# Reading a nanobody interface, one replacement at a time

## The two chains and the site

The target was a catechol 2,3-dioxygenase-like lactoylglutathione lyase family enzyme, or perhaps one domain of it. The binder was a nanobody, a single antibody domain that grips with three loops, CDR1, CDR2 and CDR3, helped here by its framework. Every structure and every binding effect described below was computed, not measured in a laboratory.

Target sequence: MADDAPPRMRATSVSIGTPRPRQAAAFYAALLGWRVTADDGPGPGEPPEAGWAQVAPPRGETGLTINLEHERHFVAPVWPARPGEPLASQHLDVQVDGDLDAAVAHALACGARLADPQPQGDVRVMLDPDGHPFCLFV

Starting binder sequence: QVKLEESGGGLVQAGGSLRLSCAASGSVFSIKLMGWFRQAPGKEREFVADIRISDNKPYYADSVKGRFTIYRDNYKNTVYLQMNSLKPEDTAVYYCNAVTRLRSKHYWGQGTQVTVSS

Here is the predicted structure of the unmutated complex.
Amino acid sequence: MADDAPPRMRATSVSIGTPRPRQAAAFYAALLGWRVTADDGPGPGEPPEAGWAQVAPPRGETGLTINLEHERHFVAPVWPARPGEPLASQHLDVQVDGDLDAAVAHALACGARLADPQPQGDVRVMLDPDGHPFCLFV
Amino acid sequence: QVKLEESGGGLVQAGGSLRLSCAASGSVFSIKLMGWFRQAPGKEREFVADIRISDNKPYYADSVKGRFTIYRDNYKNTVYLQMNSLKPEDTAVYYCNAVTRLRSKHYWGQGTQVTVSS
């Protein structure tokens, strides 16, 4: 019965809040080898760093697109979590084919930072330029 | 889409007060920030104040802190800007602004003139 089935739906993207959408998009494009598929500059009355951008996998590869959305009042999350401080409630997990240390070096060259502490041998917790944590793993 | 209607502008002496109103209609449940920008002749539009819809947290430009108060009517998708201790440099067209959650789309009102005479 069609009334018993959920609506047909597909998740197509994740959205990341950022004070600098186009710069954040450039970071993720360089990090992942993905394409910036859209970027908009600031609208009237907006600061020069405002706007919107989107990063997508290369043609023929799977993955959710990443939307970079301007947050006028952005506050960087604190990692590791501390009571009363801004929480990173979601993060990207980035699977690495091969050498995790080389992937960390690449991420650093793109503008990421290595987070502290690092309690797992098969994972590296990184911070993007705005302080969002993400994980590289094998 | 979101439609914004401003009111409450006018002419006032320095030191006086005005209250601006902005009523939102349309896809109002998608709004995450609502507030005010202003533009004086020959200048760029600048941020004045806004309010985060989720918890009513207000934000102010440094130039208006302590003089302006932004607040929301929880029952009527309406935001108010109480402007006290007005100065001639506050003279501008004041534009209501709403920002939606998806893609952070901006919506603008038509503008209401505020003129502060010395």

Both chains are numbered sequentially. Each variant was built on the best design so far, called the reference, and replaced it only if predicted to bind better.

The modelled site combined target strand residues Trp52, Glu69 and His70 with loop residues 44–47, 50–51 and 71–73. In the starting binder, CDR1 placed Lys32 in a salt bridge with target Glu71 and Leu33 against His73. In CDR2, Asp50 paired with Arg72 and also hydrogen-bonded to and packed on His73, which Tyr59 covered too. In CDR3, Asn97 hydrogen-bonded to Arg72, Arg103 lay on Trp52, the Ser104 side chain reached the backbone of His70, and His106 met Glu46. Framework residues Phe37, Arg45, Phe47 and Trp108 filled in around the target's loops.

## All three loops, from Glu71 to Glu46

Under the Lys32→Val + Asn56→Asp + Ser104→Gly variant, interaction with the target was predicted to be strongly disfavoured. In the reference, Lys32 paired with target Glu71 and Ser104 hydrogen-bonded to His70, while Asn56 in CDR2 had no steady contact. The variant's modelled placement was too uncertain to read new contacts. Valine has no charge to offer Glu71 and glycine no side chain to reach His70, so either loss may have contributed.

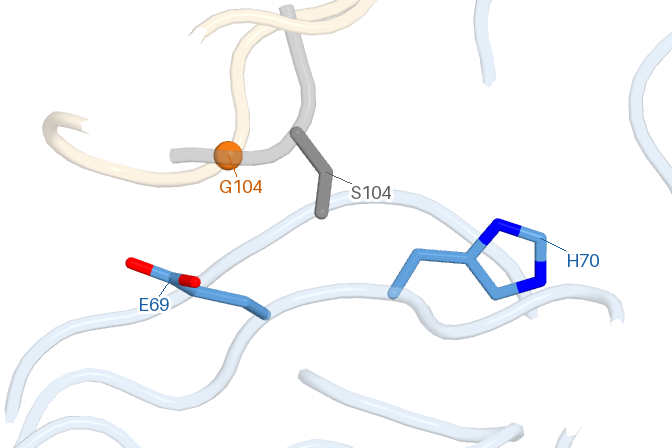
Ser104→Gly in close-up, with the old side chain in gray, the new one in orange and target residues Glu69 and His70 in blue. Throughout, dashed lines are the polar contacts of just the one model drawn; some don't hold up in repeat predictions, and the text doesn't count them.

So, the Leu33→Asn + Tyr59→Leu + Leu102→Trp variant versus the reference: the variant was predicted to bind weaker. Leu33 and Tyr59 had both packed on target His73, and Leu102 in CDR3 had only grazed Glu69. No trustworthy pose emerged for the replacements. One plausible reason is that His73 lost an aromatic partner at 59, though the three changes cannot be separated.

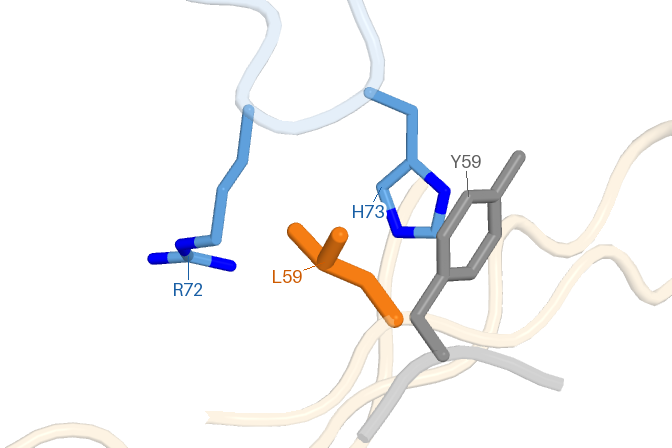
Tyr59→Leu beside target residues Arg72 and His73.

According to the prediction, Asp50→Gln + Arg103→Lys + His106→Leu made the binder much worse at holding the target. Asp50 had bridged to Arg72 and contacted His73; Arg103 had packed on Trp52, with its backbone hydrogen-bonded to Glu69; His106 had hydrogen-bonded to and packed on Glu46. The new contacts could not be modelled dependably. Glutamine is neutral, so it could not restore the salt bridge to Arg72, a likely part of the loss.

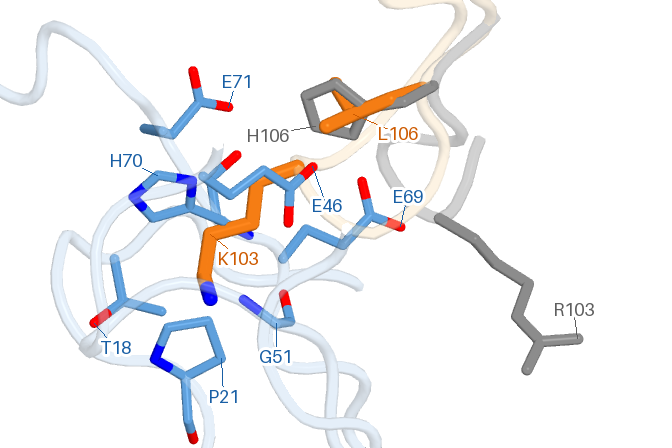
Arg103→Lys and His106→Leu laid onto the earlier design's pose, near target residues including Glu46, Trp52's neighbour Gly51, Glu69 and His70.

Here is the call for Tyr59→Glu: predicted binding was down, and by a large margin. This was a single replacement, so the effect belongs to position 59. Tyr59 had packed on target His73, and the model gave no reliable position for glutamate. Glutamate has no aromatic ring to lay against the histidine, which probably mattered.

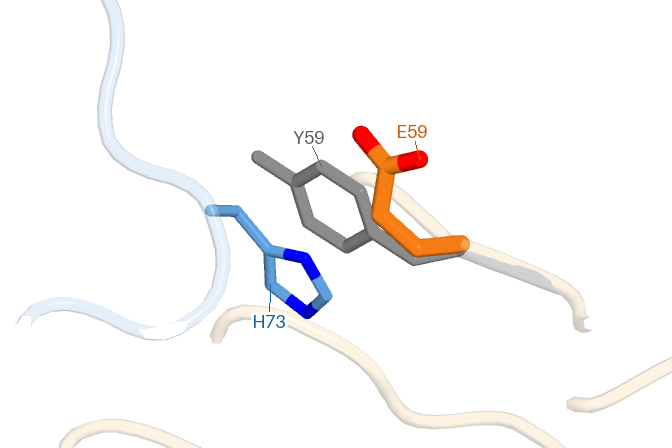
Tyr59→Glu laid onto the earlier design's pose, beside target His73.

Entry type: variant. Change: Asp50→Arg + Arg101→Gln. Predicted verdict: strongly destabilizing for binding. Asp50 held target Arg72 and His73, whereas Arg101 in CDR3 made only slight contact with Glu69. The variant's pose was unresolved. Arginine at 50 would set positive charge near positive Arg72, a likely source of trouble, although the second replacement was never tested apart.

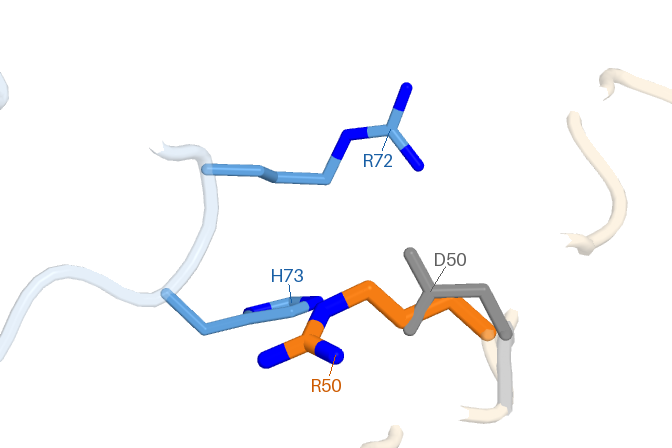
Asp50→Arg laid onto the earlier design's pose, with target residues Arg72 and His73.

Under the Tyr59→Asn + Leu102→Asn variant, interaction with the target was expected to be strongly disfavoured. Again Tyr59 gave up its packing on His73, while Leu102 had little contact with Glu69 to lose. No new contacts could be assigned with confidence. Asparagine is smaller and not aromatic, so poorer cover of His73 is a reasonable inference.

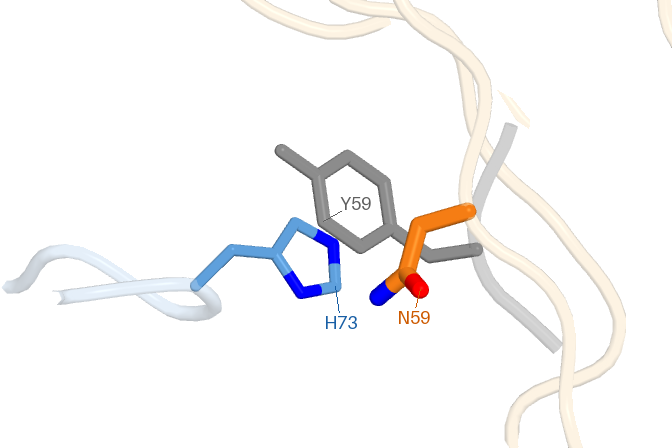
Tyr59→Asn beside target His73.

So, the Tyr59→Phe + Arg103→Tyr + Ser104→Phe variant versus the reference: it was predicted to bind weaker. Phenylalanine kept an aromatic ring at 59, but the other two replacements altered CDR3, where Arg103 had packed on target Trp52 and Ser104 had hydrogen-bonded to His70. The pose remained uncertain. Phenylalanine at 104 cannot make a side-chain hydrogen bond, one possible reason; the effect of Tyr59→Phe itself stayed hidden.

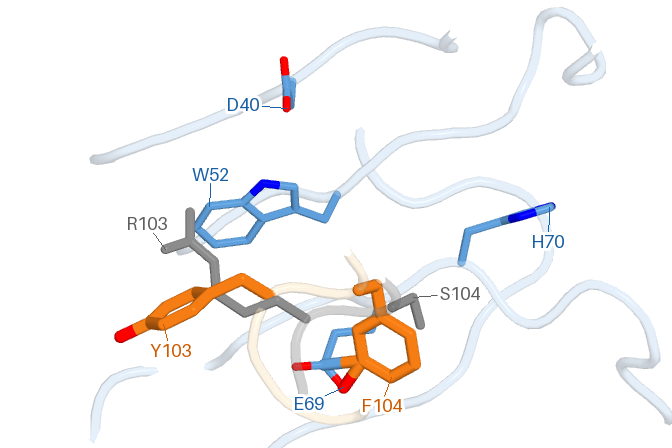
Arg103→Tyr and Ser104→Phe near target residues Asp40, Trp52, Glu69 and His70.

## The CDR3 arm beside Glu69 and Glu46

According to the prediction, Arg101→Leu + Leu102→Arg made the binder better at holding the target, and both changes entered the reference. The pair exchanged two neighbouring side chains, and each position touched Glu69 only lightly before and after. Elsewhere, Ser104 gained packing on His70 and Trp108 on Glu46; Phe37 moved its packing from Gly45 to Pro47; Arg45 lost contact with Pro44, and His106 lost its hydrogen bond to Glu46. These mixed shifts do not clearly explain the gain.

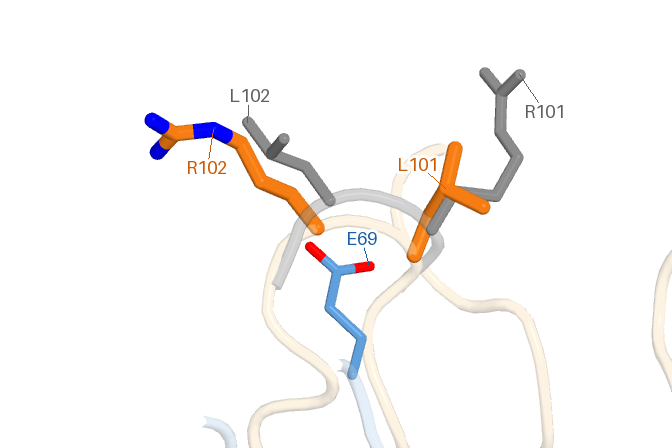
Arg101→Leu and Leu102→Arg beside target Glu69.

Here is the call for Met34→Leu + Asn56→Asp + His106→Pro: predicted binding was up, and all three changes were carried forward. Residues 34, in CDR1, and 56, in CDR2, had no steady target contact in either design. At 106, histidine had packed on Glu46 and Ala50, while proline only brushed Glu46. Ser104 also lost its contacts with His70, and Phe37 returned from Pro47 to Gly45. The contacts therefore leave the improvement unexplained, and no single replacement can claim it.

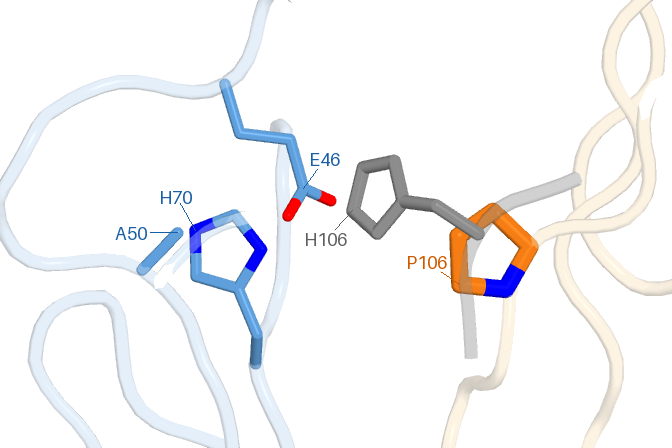
His106→Pro near target residues Glu46, Ala50 and His70.

Entry type: variant. Change: Ser104→Thr. Predicted verdict: neutral for binding, so the reference stayed. In this reference, Ser104 hydrogen-bonded to target Glu69 through both its backbone and its side chain; Thr104 showed no steady contact. Threonine keeps the hydroxyl group but is bulkier. Why losing those bonds cost nothing in the prediction is not clear from the contacts.

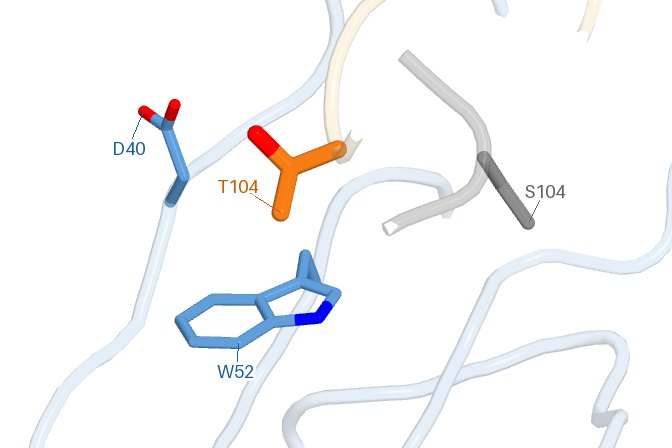
Ser104→Thr, with the old binder laid onto the new pose, near target residues Asp40 and Trp52.

## CDR2 and CDR3 around Arg72 and His73

Under the Asp50→Glu + Tyr59→Leu variant, interaction with the target was predicted to be strongly disfavoured. Asp50 had its salt bridge to Arg72 and its contacts with His73, and Tyr59 packed on that same histidine. The new pose could not be trusted. Glutamate preserves the negative charge, so the loss of the aromatic ring at 59 may have weighed more, but the pair hides the split.

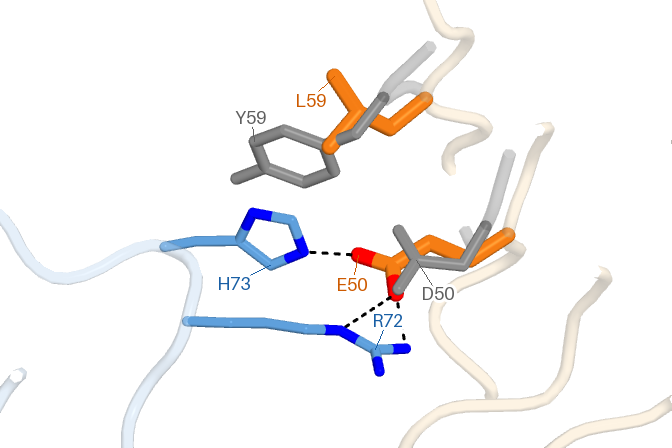
Asp50→Glu and Tyr59→Leu beside target residues Arg72 and His73.

So, the Asn97→Gln variant versus the reference: the variant was predicted to bind weaker. Asn97, in CDR3, hydrogen-bonded to target Arg72, and Gln97 did the same. Glutamine carries the same amide group on a longer side chain, so the extra length may fit less well, though the listed contacts show no difference.

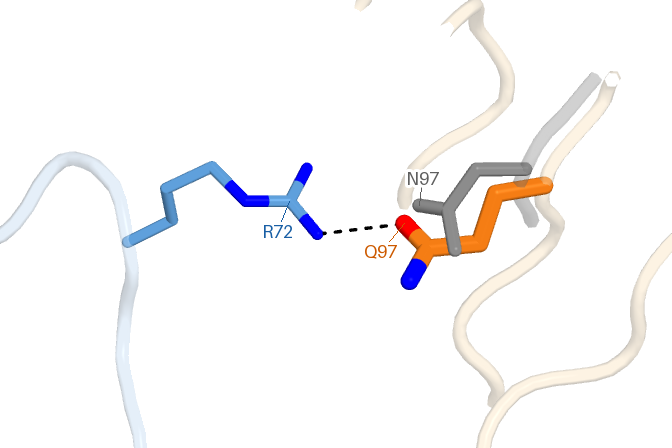
Asn97→Gln beside target Arg72.

According to the prediction, Tyr59→Arg made the binder much worse at holding the target. It was another single replacement at the residue packed on His73, and arginine's placement was not resolved. Like glutamate before it, arginine is charged and lacks an aromatic ring, which suggests that neither sign of charge makes up for the missing tyrosine.

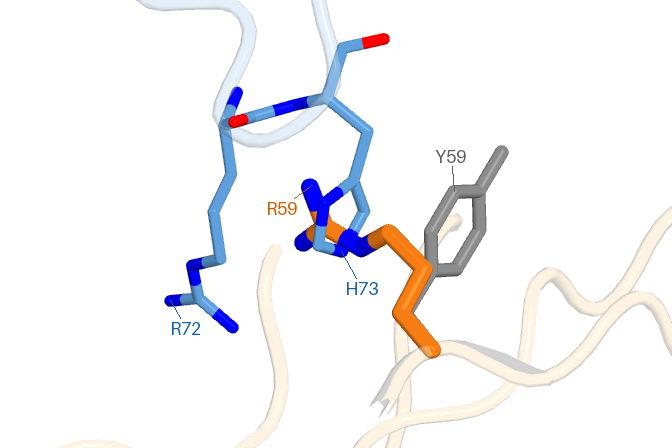
Tyr59→Arg laid onto the earlier design's pose, with target residues Arg72 and His73.

Here is the call for Asp50→Glu + Ser104→Tyr: predicted binding was down sharply. This time the contacts could be read. Glu50 kept the salt bridge to Arg72 and the hydrogen bond to His73 but lost its packing on His73. Tyr104 exchanged Ser104's bonds to Glu69 for packing on Ala50, Gly51 and His70 and a hydrogen bond to Arg72. Meanwhile Leu33 lost Arg72 and His73, and Phe37 lost Gly45. The much larger side chain at 104 may have displaced those neighbours.

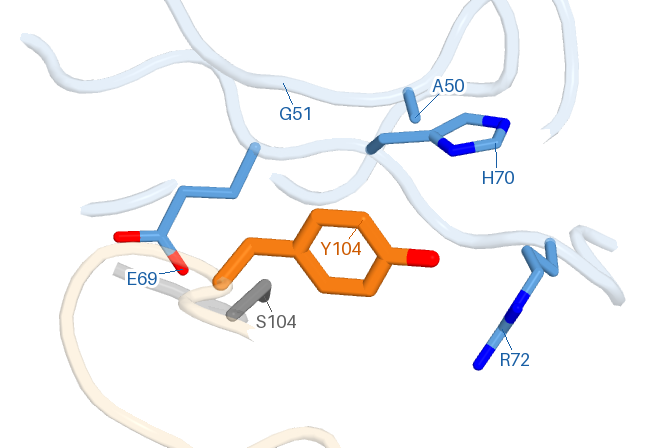
Ser104→Tyr near target residues Ala50, Gly51, Glu69, His70 and Arg72.

## CDR1 and CDR3, from Asp40 to Arg72

Entry type: variant. Change: Lys32→Tyr + Arg103→Tyr + Ser104→Pro. Predicted verdict: destabilizing for binding. Lys32 gave up its salt bridge to Glu71, and Tyr32 only skimmed His70 and Glu71. Arg103 had bridged to Asp40, packed on Trp52 and hydrogen-bonded to Glu69 through its backbone; Tyr103 held nothing steadily. Pro104 packed on Trp52 in place of Ser104's bonds to Glu69, and the binder's Lys105 picked up Asp40. Two positive charges were removed opposite acidic target residues, a likely cost that Lys105 only partly offset.

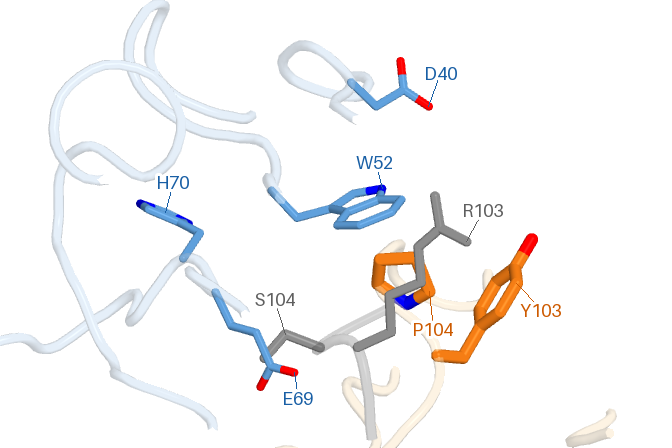
Arg103→Tyr and Ser104→Pro near target residues Asp40, Trp52, Glu69 and His70.

Under the Pro106→Asn variant, interaction with the target was predicted to be favoured, and asparagine joined the reference. Pro106 had barely met Glu46; Asn106 packed on it and hydrogen-bonded to Arg72. Ser104 regained its side-chain hydrogen bond to the His70 backbone and its packing on His70, while Phe37 moved from Gly45 to Pro47. As a single replacement, this gain belongs to position 106, and asparagine's polar side chain plausibly accounts for it.

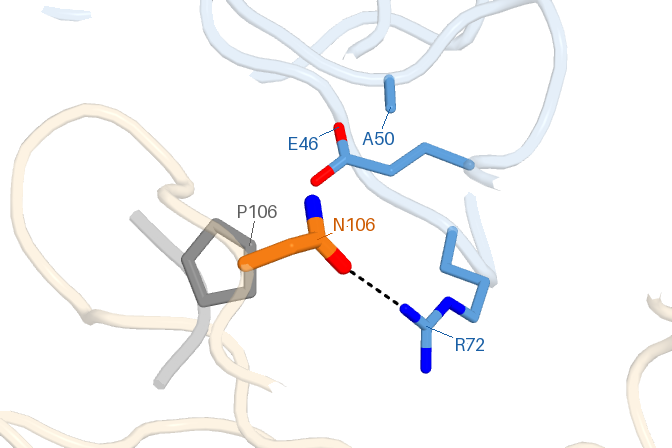
Pro106→Asn near target residues Glu46, Ala50 and Arg72.

So, the Leu33→Arg + Asp50→Thr variant versus the reference: the variant was predicted to bind much weaker. Leu33 had packed on Arg72 and His73, and Asp50 had bridged to Arg72. No dependable pose replaced them. The pair added a positive charge and removed a negative one close to Arg72, a probable clash of charge.

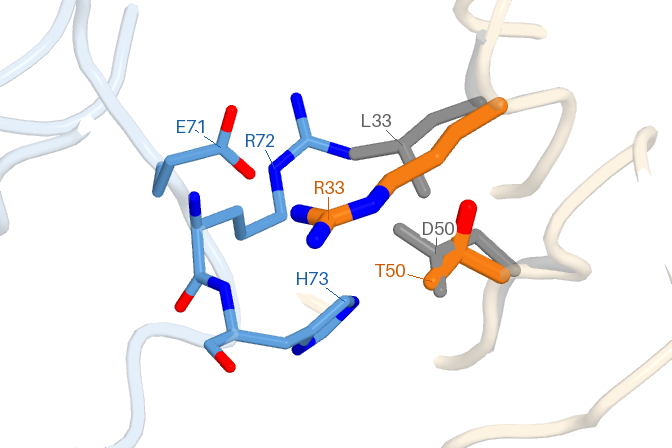
Leu33→Arg and Asp50→Thr laid onto the earlier design's pose, with target residues Glu71, Arg72 and His73.

## The best design and what this target wants

The best design was therefore the Pro106→Asn variant. Relative to the start it carried Met34→Leu, Asn56→Asp, Arg101→Leu, Leu102→Arg and His106→Asn, and it was predicted to bind far better.

Final binder sequence: QVKLEESGGGLVQAGGSLRLSCAASGSVFSIKLLGWFRQAPGKEREFVADIRISDDKPYYADSVKGRFTIYRDNYKNTVYLQMNSLKPEDTAVYYCNAVTLRRSKNYWGQGTQVTVSS

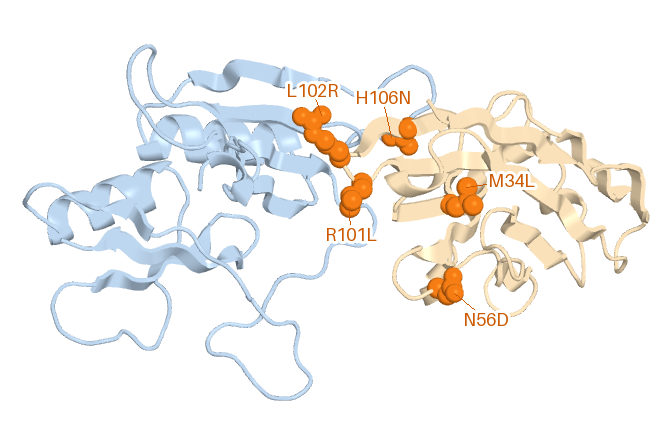
The whole final complex, with the target in pale blue, the binder in pale orange and the side chains that differ from the start as orange spheres.

The predictions favor keeping an aromatic tyrosine at 59 against target His73: glutamate and arginine each failed alone, and asparagine, leucine and phenylalanine failed in company. They also favor aspartate at 50, facing Arg72 and His73. Every replacement there lost, even charge-preserving glutamate, though always alongside another change.

Lys32 suits acidic Glu71, Leu33 suits the surface of Arg72 and His73, and Arg103 suits Trp52 and nearby acidic residues. Their replacements also lost, but only in combinations, so this advice is less certain. Asn97 is better left alone, since even glutamine was predicted to weaken binding. At 104, serine or threonine looked equally acceptable, while glycine, proline and large aromatics appeared only in losing combinations.

At 106, a small polar asparagine was favored over proline, with Glu46 and Arg72 in reach; it was never compared directly with the original histidine. The exchange at 101 and 102 helped as a pair, for reasons the contacts leave open. Above all, the predictions advise against adding positive charge beside Arg72 or stripping the aromatic cover from His73.